# Substitutions in a minibinder against isochorismate pyruvate lyase

The starting design is a 63-residue minibinder that lays its fourth strand alongside the N-terminal strand of isochorismate pyruvate lyase from the Cyanobacteriota/Melainabacteria group. All structures and binding effects described here are computed predictions, not laboratory measurements.

Target sequence: MTFYRHFTATEWEPKVGYCRALRAENFIYLSGTAPIDEDGNTFAPGDAYAQACRCFEIIRDTLQAMGSGLHQTVRTRMYVTDISQWQAFGKAHQEFFGEHPPVTTMVEVKALIAPDMLIEVEAEAIA

Starting design: GVKVKLDGNYLDAWVDPDDADDPPVYTVTVKLKDSYDDIQSYNIKLKPDKDGRYYRRIPVFLR

Computed backbone of the complex, before any changes:
């Protein structure tokens, strides 16, 4: 079985020992996706909807690099710091996945790696 | 265009000054095969530094 590992060349990939995505046969696993801008800073601080959309854009681009797309996503997990904002996160999720809805979980966590990150998203796909 | 060189466990990526006419950002995807015949791909974005140079050196997971 051949493993295909995709990297985006951040300093953290080699320091922590992870890849952006891994494909084995048709199964695709994505590392947790934070809402980061081009400079590696948190995108749109204070804006739950915009941060979720940013995560889903990165996931879409990653799936495309793996030869897949959003329509092949089978599972999402949303880790959020304020569950009362579930409607904003859910609106973004529906806009990106509504035509081919995956199974999903949303849970509140105490913190994400940066204090202005409101959401991080884990995804799996089958091509 | 973008030039790449594998140097041991590092991947260098750059654009020669002569070739950097008027682009804001360069992107290159490099595929490597390791000794397990697994495939690694690296999507590398090059932005100009304070001197206008396009260069990155990244560690890779090869044996």
């Amino acid at each position: 079985m051949t493993f295909y590992r995709h990297f985006t060349a951040t300093e953290w990939e080699p320091k922590v020992g992870y890849c952006r995505a891994l494909r084995a046969e048709n199964f695709i696993y994505l590392s947790g996706t934070a809402p980061i801008d081009e400079d590696g800073n948190t995108f749109a601080p204070g804006d739950a909807y915009a941060q979720a959309c940013r995560c889903f854009e990165i996931i879409r681009d990653t799936l495309q690099a793996m030869g897949s797309g959003l329509h092949q996503t089978v599972r999402t997990r949303m880790y959020v710091t304020d569950i009362s904002q579930w409607q904003a996160f859910g609106k973004a999720h529906q806009e990106f996945f509504g035509e081919h809805p995956p199974v999903t979980t949303m849970v509140e966590v105490k913190a994400l790696i940066a204090p202005d990150m409101l959401i991080e998203v884990e995804a799996e796909a089958i091509a | 265009g973008v030039k790449v060189k594998l140097d041991g466990n590092y991947l260098d990526a750059w654009v020669d000054p002569d070739d950097a006419d008027d682009p804001p950002v360069y992107t290159v995807t490099v595929k490597l095969k390791d000794s397990y015949d697994d495939i690694q791909s690296y999507n590398i974005k090059l932005k100009p530094d304070k001197d206008g140079r396009y260069y990155r050196r990244i560690p890779v997971f090869l044996r």

Binder Ile39, Ser41 and Asn43 form a ladder of backbone hydrogen bonds with target Phe3, Arg5 and Phe7. Binder Gln40, Tyr42 and Phe61 gather around target Phe7, while binder Asp38 and Lys47 form salt bridges with target Arg5 and Asp39, respectively.

Each trial alters the best design so far and is compared with it. Residues belong to the binder unless marked as the target's.

## Trial 1: Asp38 to Leu, Ile39 to Leu

What do adjacent leucines do in strand 4?

Prediction: A large loss, and the binder has no reliable placement. Asp38 pairs with target Arg5, and Ile39 rests against target Thr2 and Tyr4. Leucine cannot form that salt bridge, though the altered shape at 39 may also matter.

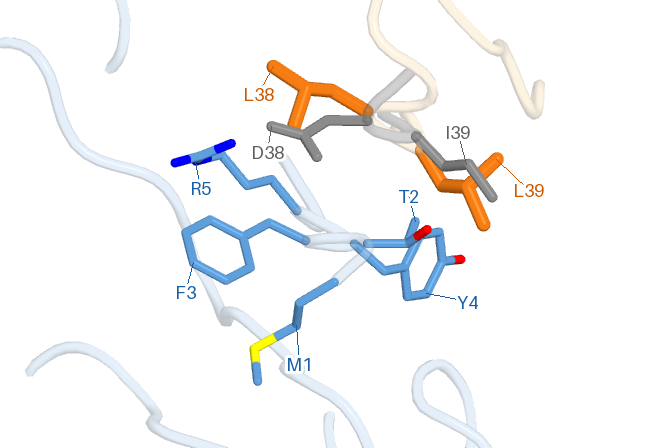
Asp38 to Leu and Ile39 to Leu near target Phe3, Tyr4 and Arg5, with old side chains gray, new ones orange and target residues blue. The close-ups each come from a single predicted structure, whose polar contacts are dashed; a bond that most other predictions lack is treated as absent in the text.

## Trial 2: Asp38 to Arg, Ile39 to Val

How do arginine and valine fare at the same positions?

Prediction: They badly underperform in silico, leaving the binding mode uncertain. Arginine may repel target Arg5 where aspartate attracts it, and valine offers target Tyr4 less surface.

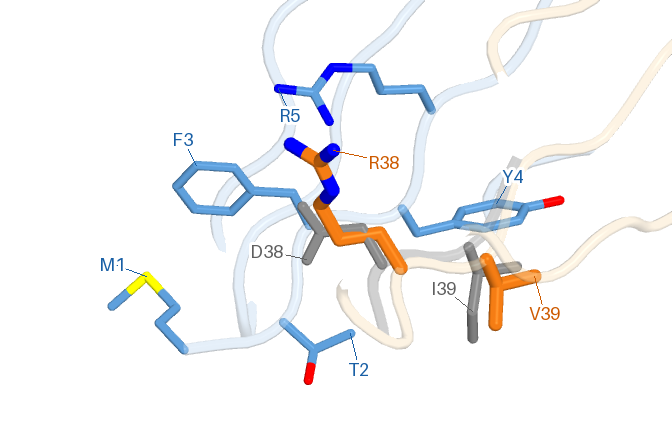
Asp38 to Arg and Ile39 to Val near target Phe3, Tyr4 and Arg5.

## Trial 3: Gln40 to Asn, Ser41 to Thr

What follows from a shorter amide and an added methyl group mid-strand?

Prediction: A gain, and both substitutions are carried forward. Asn40 stays against target Phe7 and adds a hydrogen bond to target Arg5, which also gains a salt bridge from Asp34. Thr41 keeps the backbone pairing but drops serine's hydrogen bond to target His6. The new bonds, threonine's preference for strands, or both may account for the gain.

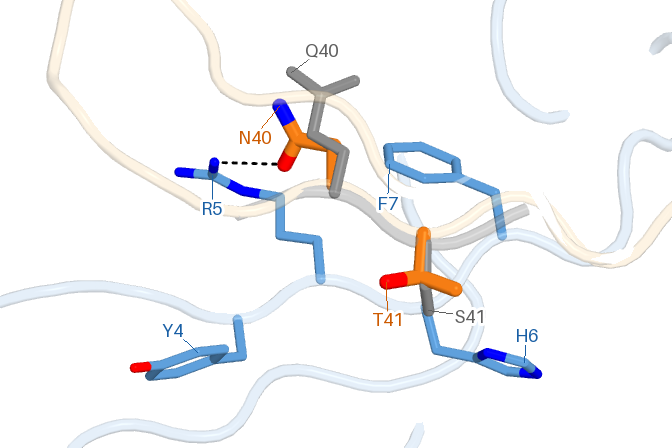
Gln40 to Asn and Ser41 to Thr beside target Arg5, His6 and Phe7.

## Trial 4: Asp37 to Gly, Tyr42 to Arg

How does strand 4 respond to glycine and arginine?

Prediction: The pair is predicted to destabilize the complex greatly, and no dependable arrangement emerges. Asp37 only grazes target Thr2, whereas Tyr42 lies against target Phe7. Losing that aromatic contact is a plausible cause, although glycine could also loosen the strand.

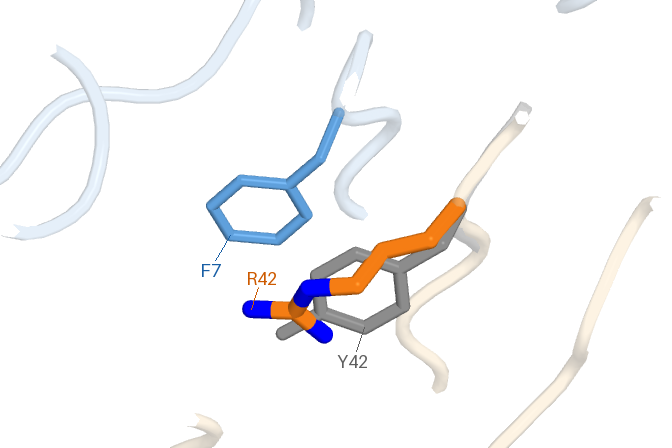
Tyr42 to Arg beside target Phe7.

## Trial 5: Asp37 to Ser, Lys47 to Arg

What comes of removing an acid and exchanging one base for another?

Prediction: Essentially no change, so neither is kept. Ser37 remains at the fringe of target Thr2. Arg47 preserves the hydrogen bond to the backbone of target Glu38 but loses the salt bridge to target Asp39, suggesting that this bridge is dispensable.

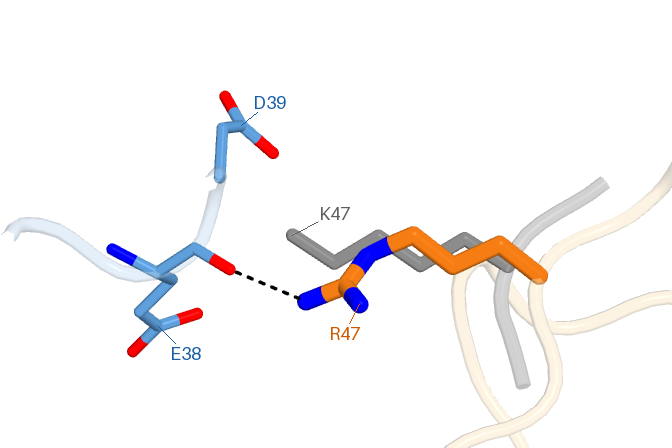
Lys47 to Arg near target Glu38 and Asp39.

## Trial 6: Thr41 to Gly, Arg56 to Trp

What if one side chain disappears and another grows bulkier?

Prediction: Binding is predicted to weaken sharply, with no trustworthy docking. Thr41 pairs with the backbone of target Arg5 and Phe7, and Arg56 bonds to that of target Ala9. Glycine may make the paired strand too flexible, and tryptophan may not reproduce arginine's reach.

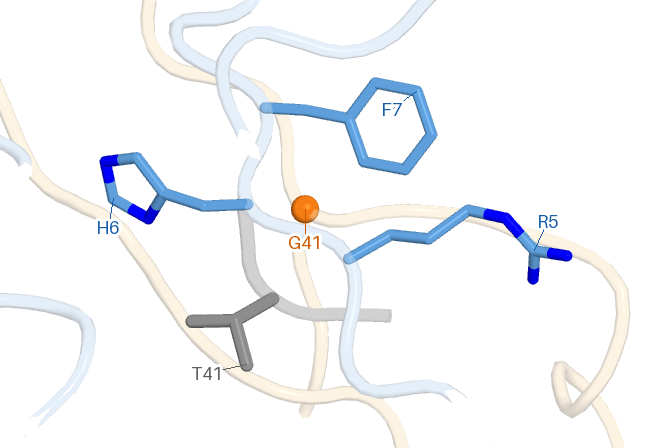
Thr41 to Gly, overlaid on the earlier design's pose, with target Arg5, His6 and Phe7.

## Trial 7: Ile39 to Gln, Pro59 to Ala

How do a polar residue in strand 4 and a small one in strand 5 fare?

Prediction: A large loss, which the contacts do not explain. Gln39 retains the backbone pairing and still meets target Tyr4, while Ala59 still meets target Pro14. Glutamine may simply suit this strand less than branched, hydrophobic isoleucine does.

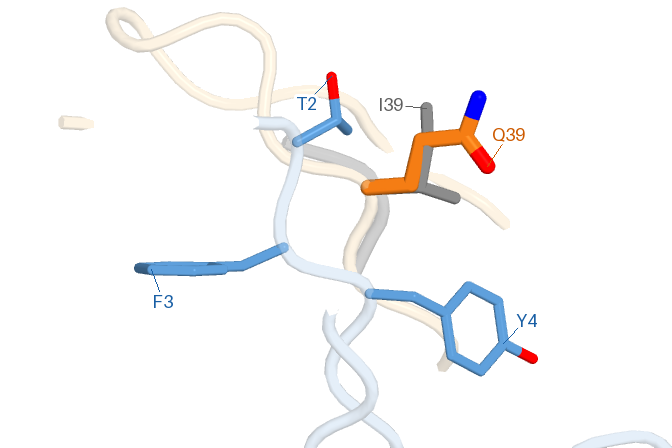
Ile39 to Gln near target Thr2, Phe3 and Tyr4.

## Trial 8: Asp38 to Glu, Lys47 to Tyr

What do a longer acid and an aromatic loop residue do?

Prediction: The variant underperforms severely in silico and cannot be placed with confidence. Glutamate's extra length may disturb the fit aspartate has with target Phe3 and Arg5. Tyrosine also removes a positive charge beside target Glu38 and Asp39.

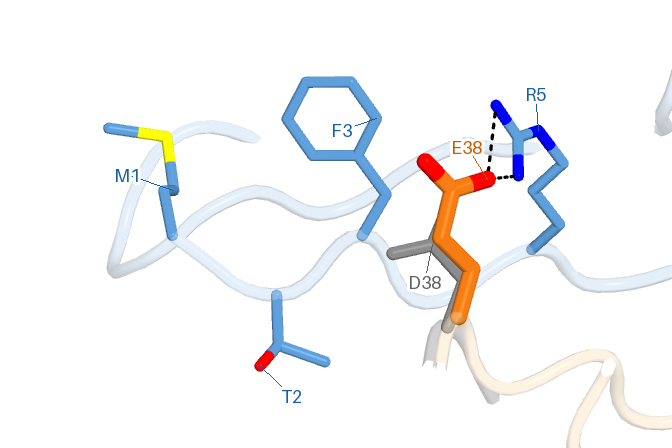
Asp38 to Glu near target Phe3 and Arg5.

## Trial 9: Tyr42 to Met, Asn43 to His

What happens with methionine and histidine farther along strand 4?

Prediction: The pair is predicted to weaken binding. Met42 touches target Phe7 and now target Ala9, His43 keeps the backbone pairing, and Thr41 adds hydrogen bonds to target Arg5 and His6. However, Phe61 leaves target Phe7, so reduced aromatic packing may outweigh these additions.

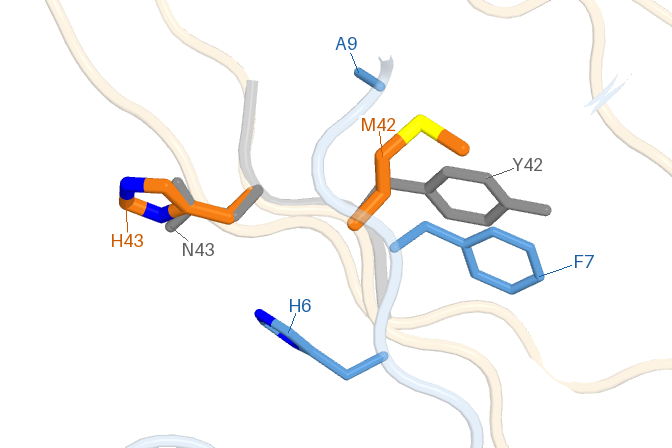
Tyr42 to Met and Asn43 to His near target His6, Phe7 and Ala9.

## Trial 10: Lys47 to His, Arg56 to Gly

What is the effect of replacing two long, basic side chains?

Prediction: A large loss. Position 47 lets go of target Glu38 and Asp39, position 56 of target Ala9, and Phe61 of target Phe7. The shorter replacements probably cannot reach, and new contacts from Thr41 to target His6 and from Asn43 to target His6 and Ala9 apparently do not compensate.

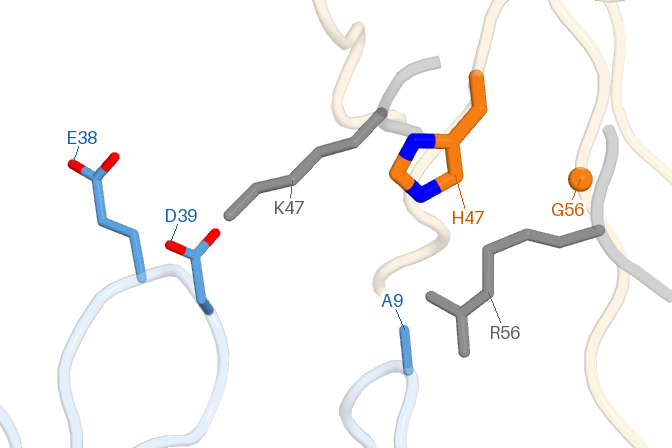
Lys47 to His and Arg56 to Gly with target Ala9, Glu38 and Asp39.

## Trial 11: Asp38 to Glu, Phe61 to Leu

How does glutamate fare alongside an aliphatic residue at 61?

Prediction: The pair is predicted to destabilize the complex strongly. Glu38 keeps the salt bridge but loses the hydrogen bond to the backbone of target Phe3, while Asp34 and Asn40 lose their bonds to target Arg5. Leu61 still touches target Phe7. The disrupted polar network is a likely cause, though neither substitution is tested alone.

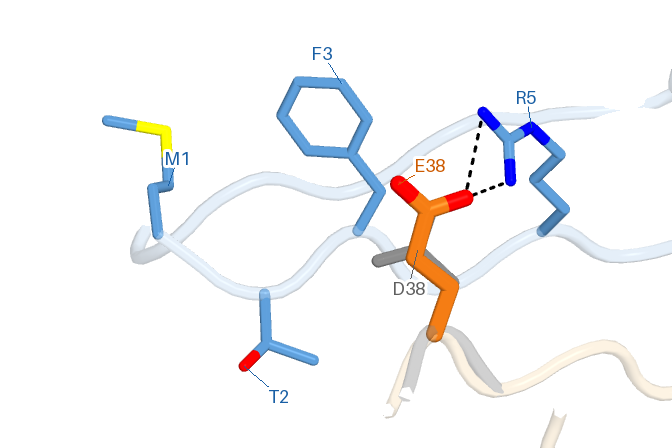
Asp38 to Glu beside target Thr2, Phe3 and Arg5.

## Trial 12: Thr29 to Asp, Pro59 to Arg

What do new charges in strands 3 and 5 do?

Prediction: They are predicted to strengthen binding, and both are carried forward. Position 29 has no lasting target contact before or after. Arg59 lies against target Pro14 as proline does, and Phe61 gains contact with target Glu13 and Pro14. Removing proline may free the backbone to settle against this target helix.

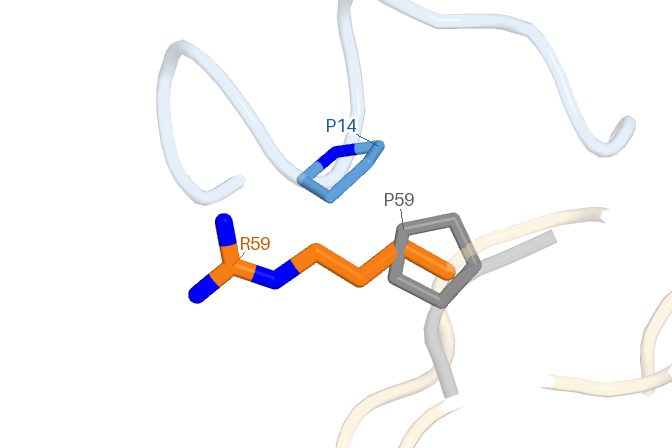
Pro59 to Arg beside target Pro14.

## Trial 13: Lys31 to Gln, Asp37 to Gly

What if a base and an acid both become neutral?

Prediction: No appreciable difference, and neither is kept. Position 31 still makes no persistent target contact, position 37 still skims target Thr2, and Phe61 slips off target Glu13. Glycine seems tolerable here, which points toward Tyr42 to Arg as the problem in trial 4.

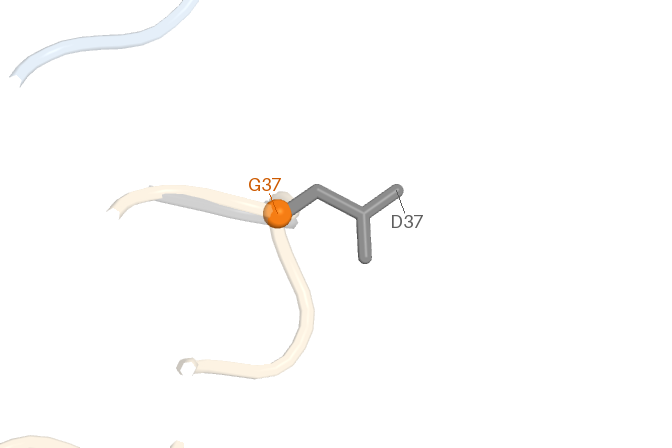
Asp37 to Gly, with no target residue near enough to draw.

## Trial 14: Tyr42 to Phe, Ile44 to Val

What follows from trimming a hydroxyl and a methyl group?

Prediction: The variant ties in silico and is not adopted. Phe42 keeps the contact with target Phe7, suggesting that the ring matters more than the hydroxyl. Val44, like isoleucine, only brushes target Ala9. Asn40 loses packing against target Arg5, and Phe61 against target Phe7 and Glu13, at no evident cost.

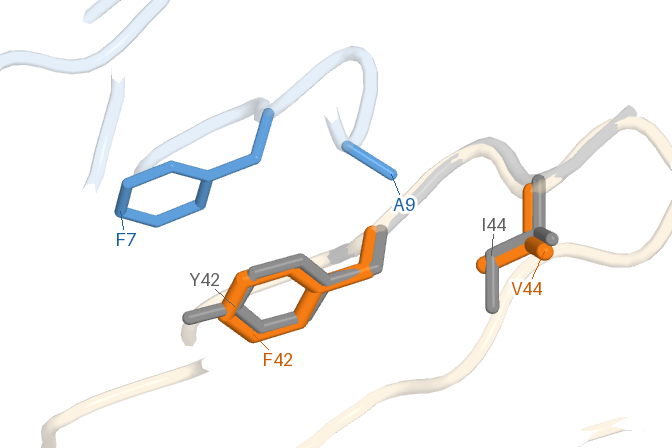
Tyr42 to Phe and Ile44 to Val near target Phe7 and Ala9.

## Trial 15: Leu6 to Phe, Pro23 to Arg

What do substitutions in strand 1 and a loop do?

Prediction: This design outperforms the best design so far in silico, and both are carried forward. Neither position steadily touches the target, before or after. Leu62 now meets target Arg5 and Phe7, while Asn40 loses packing against target Arg5 and Phe61 against target Glu13. The effect is presumably indirect, perhaps through an adjustment of the binder's fold.

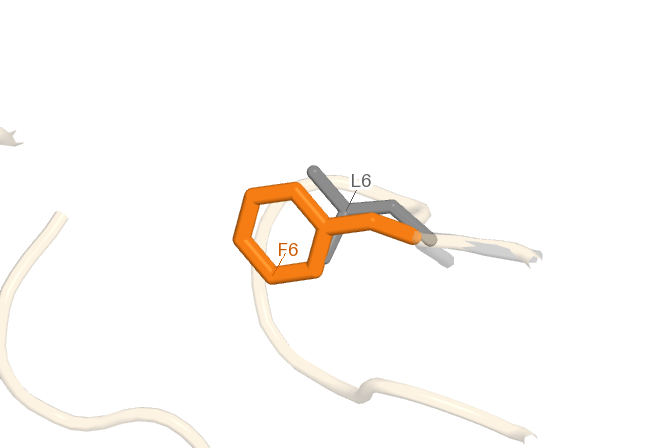
Leu6 to Phe, with no target residue near enough to draw.

## Trial 16: Ile39 to Asp, Tyr42 to Gln

How does a more polar strand 4 fare?

Prediction: A large loss, with the binder's position unresolved. Ile39 and Tyr42 cover target Tyr4 and Phe7, respectively. Polar replacements probably suit those rings poorly, and aspartate is also a weak strand former.

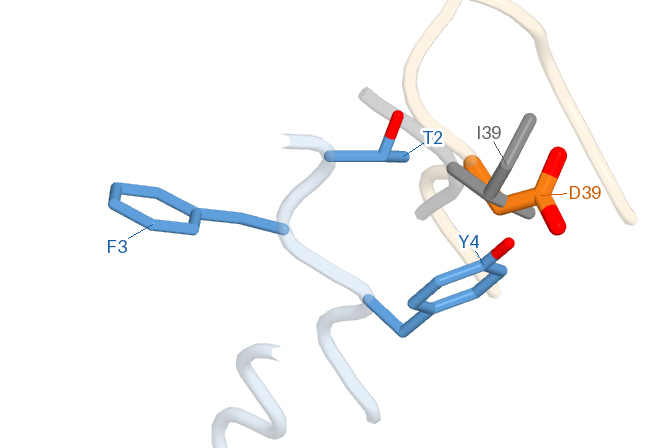
Ile39 to Asp, overlaid on the earlier design's pose, with target Thr2, Phe3 and Tyr4.

## Trial 17: Asp37 to Gly, Thr41 to Ser

What happens when serine returns alongside glycine at 37?

Prediction: Binding is predicted to weaken greatly. Ser41 keeps the backbone pairing and adds hydrogen bonds to target Arg5 and His6, but Leu62 leaves target Arg5 and Phe7. Gly37 still grazes target Thr2 and is tolerated in trial 13, so losing threonine's branch is the likelier cause, perhaps compounded by glycine's flexibility.

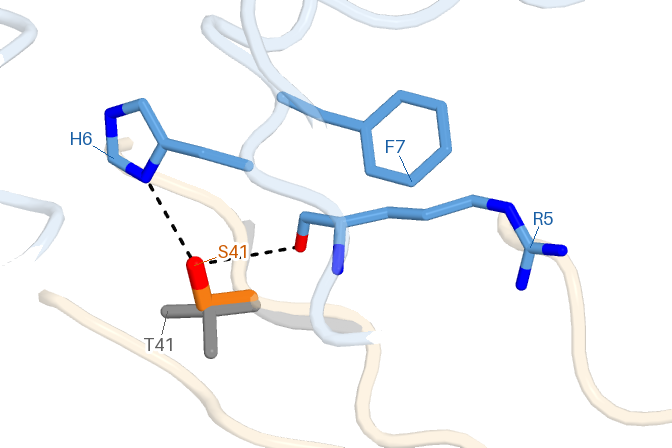
Thr41 to Ser beside target Arg5, His6 and Phe7.

## Trial 18: Asp38 to Glu, Phe61 to Trp

How does glutamate fare alongside a larger ring at 61?

Prediction: The pair underperforms by a wide margin in silico. Glu38 again loses the hydrogen bond to target Phe3, and target Arg5 loses its bonds to Asp34 and Asn40 and its contact with Leu62. Trp61 keeps target Pro14 but gives up target Phe7 and Gly17. The echo of trial 11 implicates glutamate, though tryptophan may contribute.

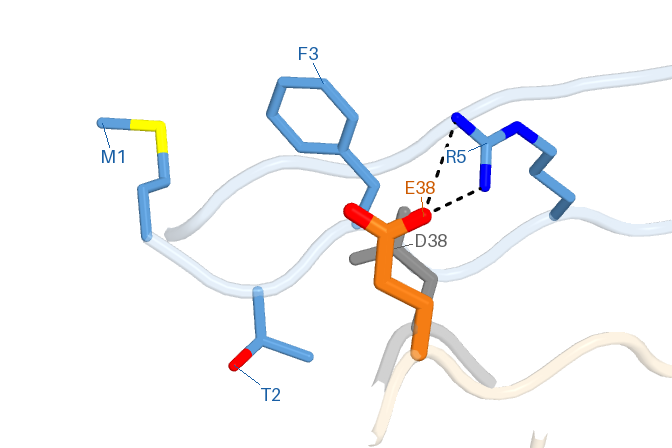
Asp38 to Glu with target Phe3 and Arg5.

## Trial 19: Asp37 to Leu, Tyr42 to Met

What do leucine and methionine do in strand 4?

Prediction: A large loss. Leu37 gains a backbone hydrogen bond with target Phe3, Met42 touches target Phe7 and Ala9, and Thr41 bonds to target His6. Yet target Arg5 loses its hydrogen bond to Asn40 and its contact with Leu62. As in trial 9, methionine may be a poor substitute for a ring.

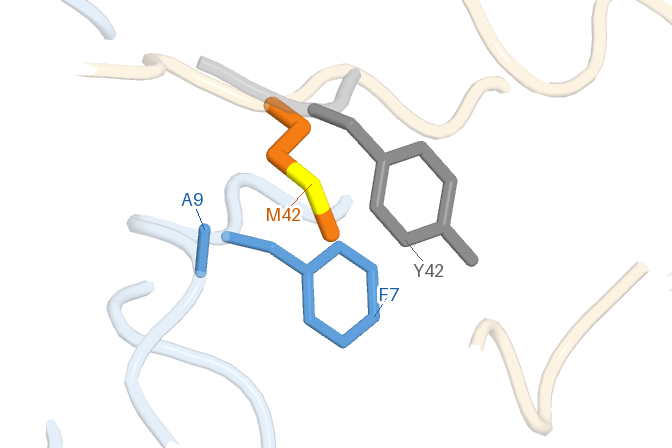
Tyr42 to Met near target Phe7 and Ala9.

## The final design

The best design overall comes from trial 15 and far outperforms the start in silico, with a confidently modelled interface. It carries Leu6 to Phe, Pro23 to Arg, Thr29 to Asp, Gln40 to Asn, Ser41 to Thr and Pro59 to Arg.

Final sequence: GVKVKFDGNYLDAWVDPDDADDRPVYTVDVKLKDSYDDINTYNIKLKPDKDGRYYRRIRVFLR

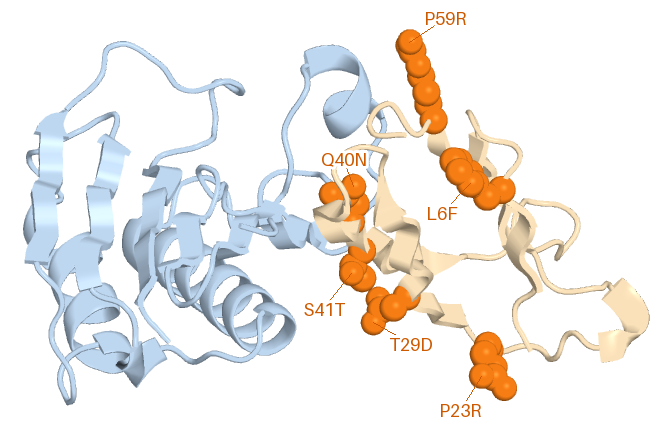
The final complex, with the target pale blue, the binder pale orange and side chains that differ from the start as orange spheres.

## What this target wants from a binder

The predictions favor a strand that pairs through positions 39, 41 and 43 with the target backbone from Phe3 to Phe7. Because the substitutions come in pairs, individual preferences are inferences. Along this strand, they point to isoleucine at 39 against target Tyr4, threonine at 41, and tyrosine or phenylalanine at 42 against target Phe7.

Around target Arg5, the predictions favor the short polar side chains of Asp34, Asp38 and Asn40. Long basic residues at 47 and 56 reach the backbone of target Glu38 and Ala9, respectively. Ile58, Arg59, Phe61 and Leu62 extend the packing across target Ala9, Pro14 and Phe7. Positions outside the interface, such as 6 and 23, can also help.

The predictions argue against replacing Asp38, even with glutamate, and against polar residues at 39, glycine or serine at 41, nonaromatic residues at 42, and removing the basic side chains at 47 and 56. Extra hydrogen bonds alone are a poor guide: one to target His6 appears repeatedly in variants predicted to bind less well.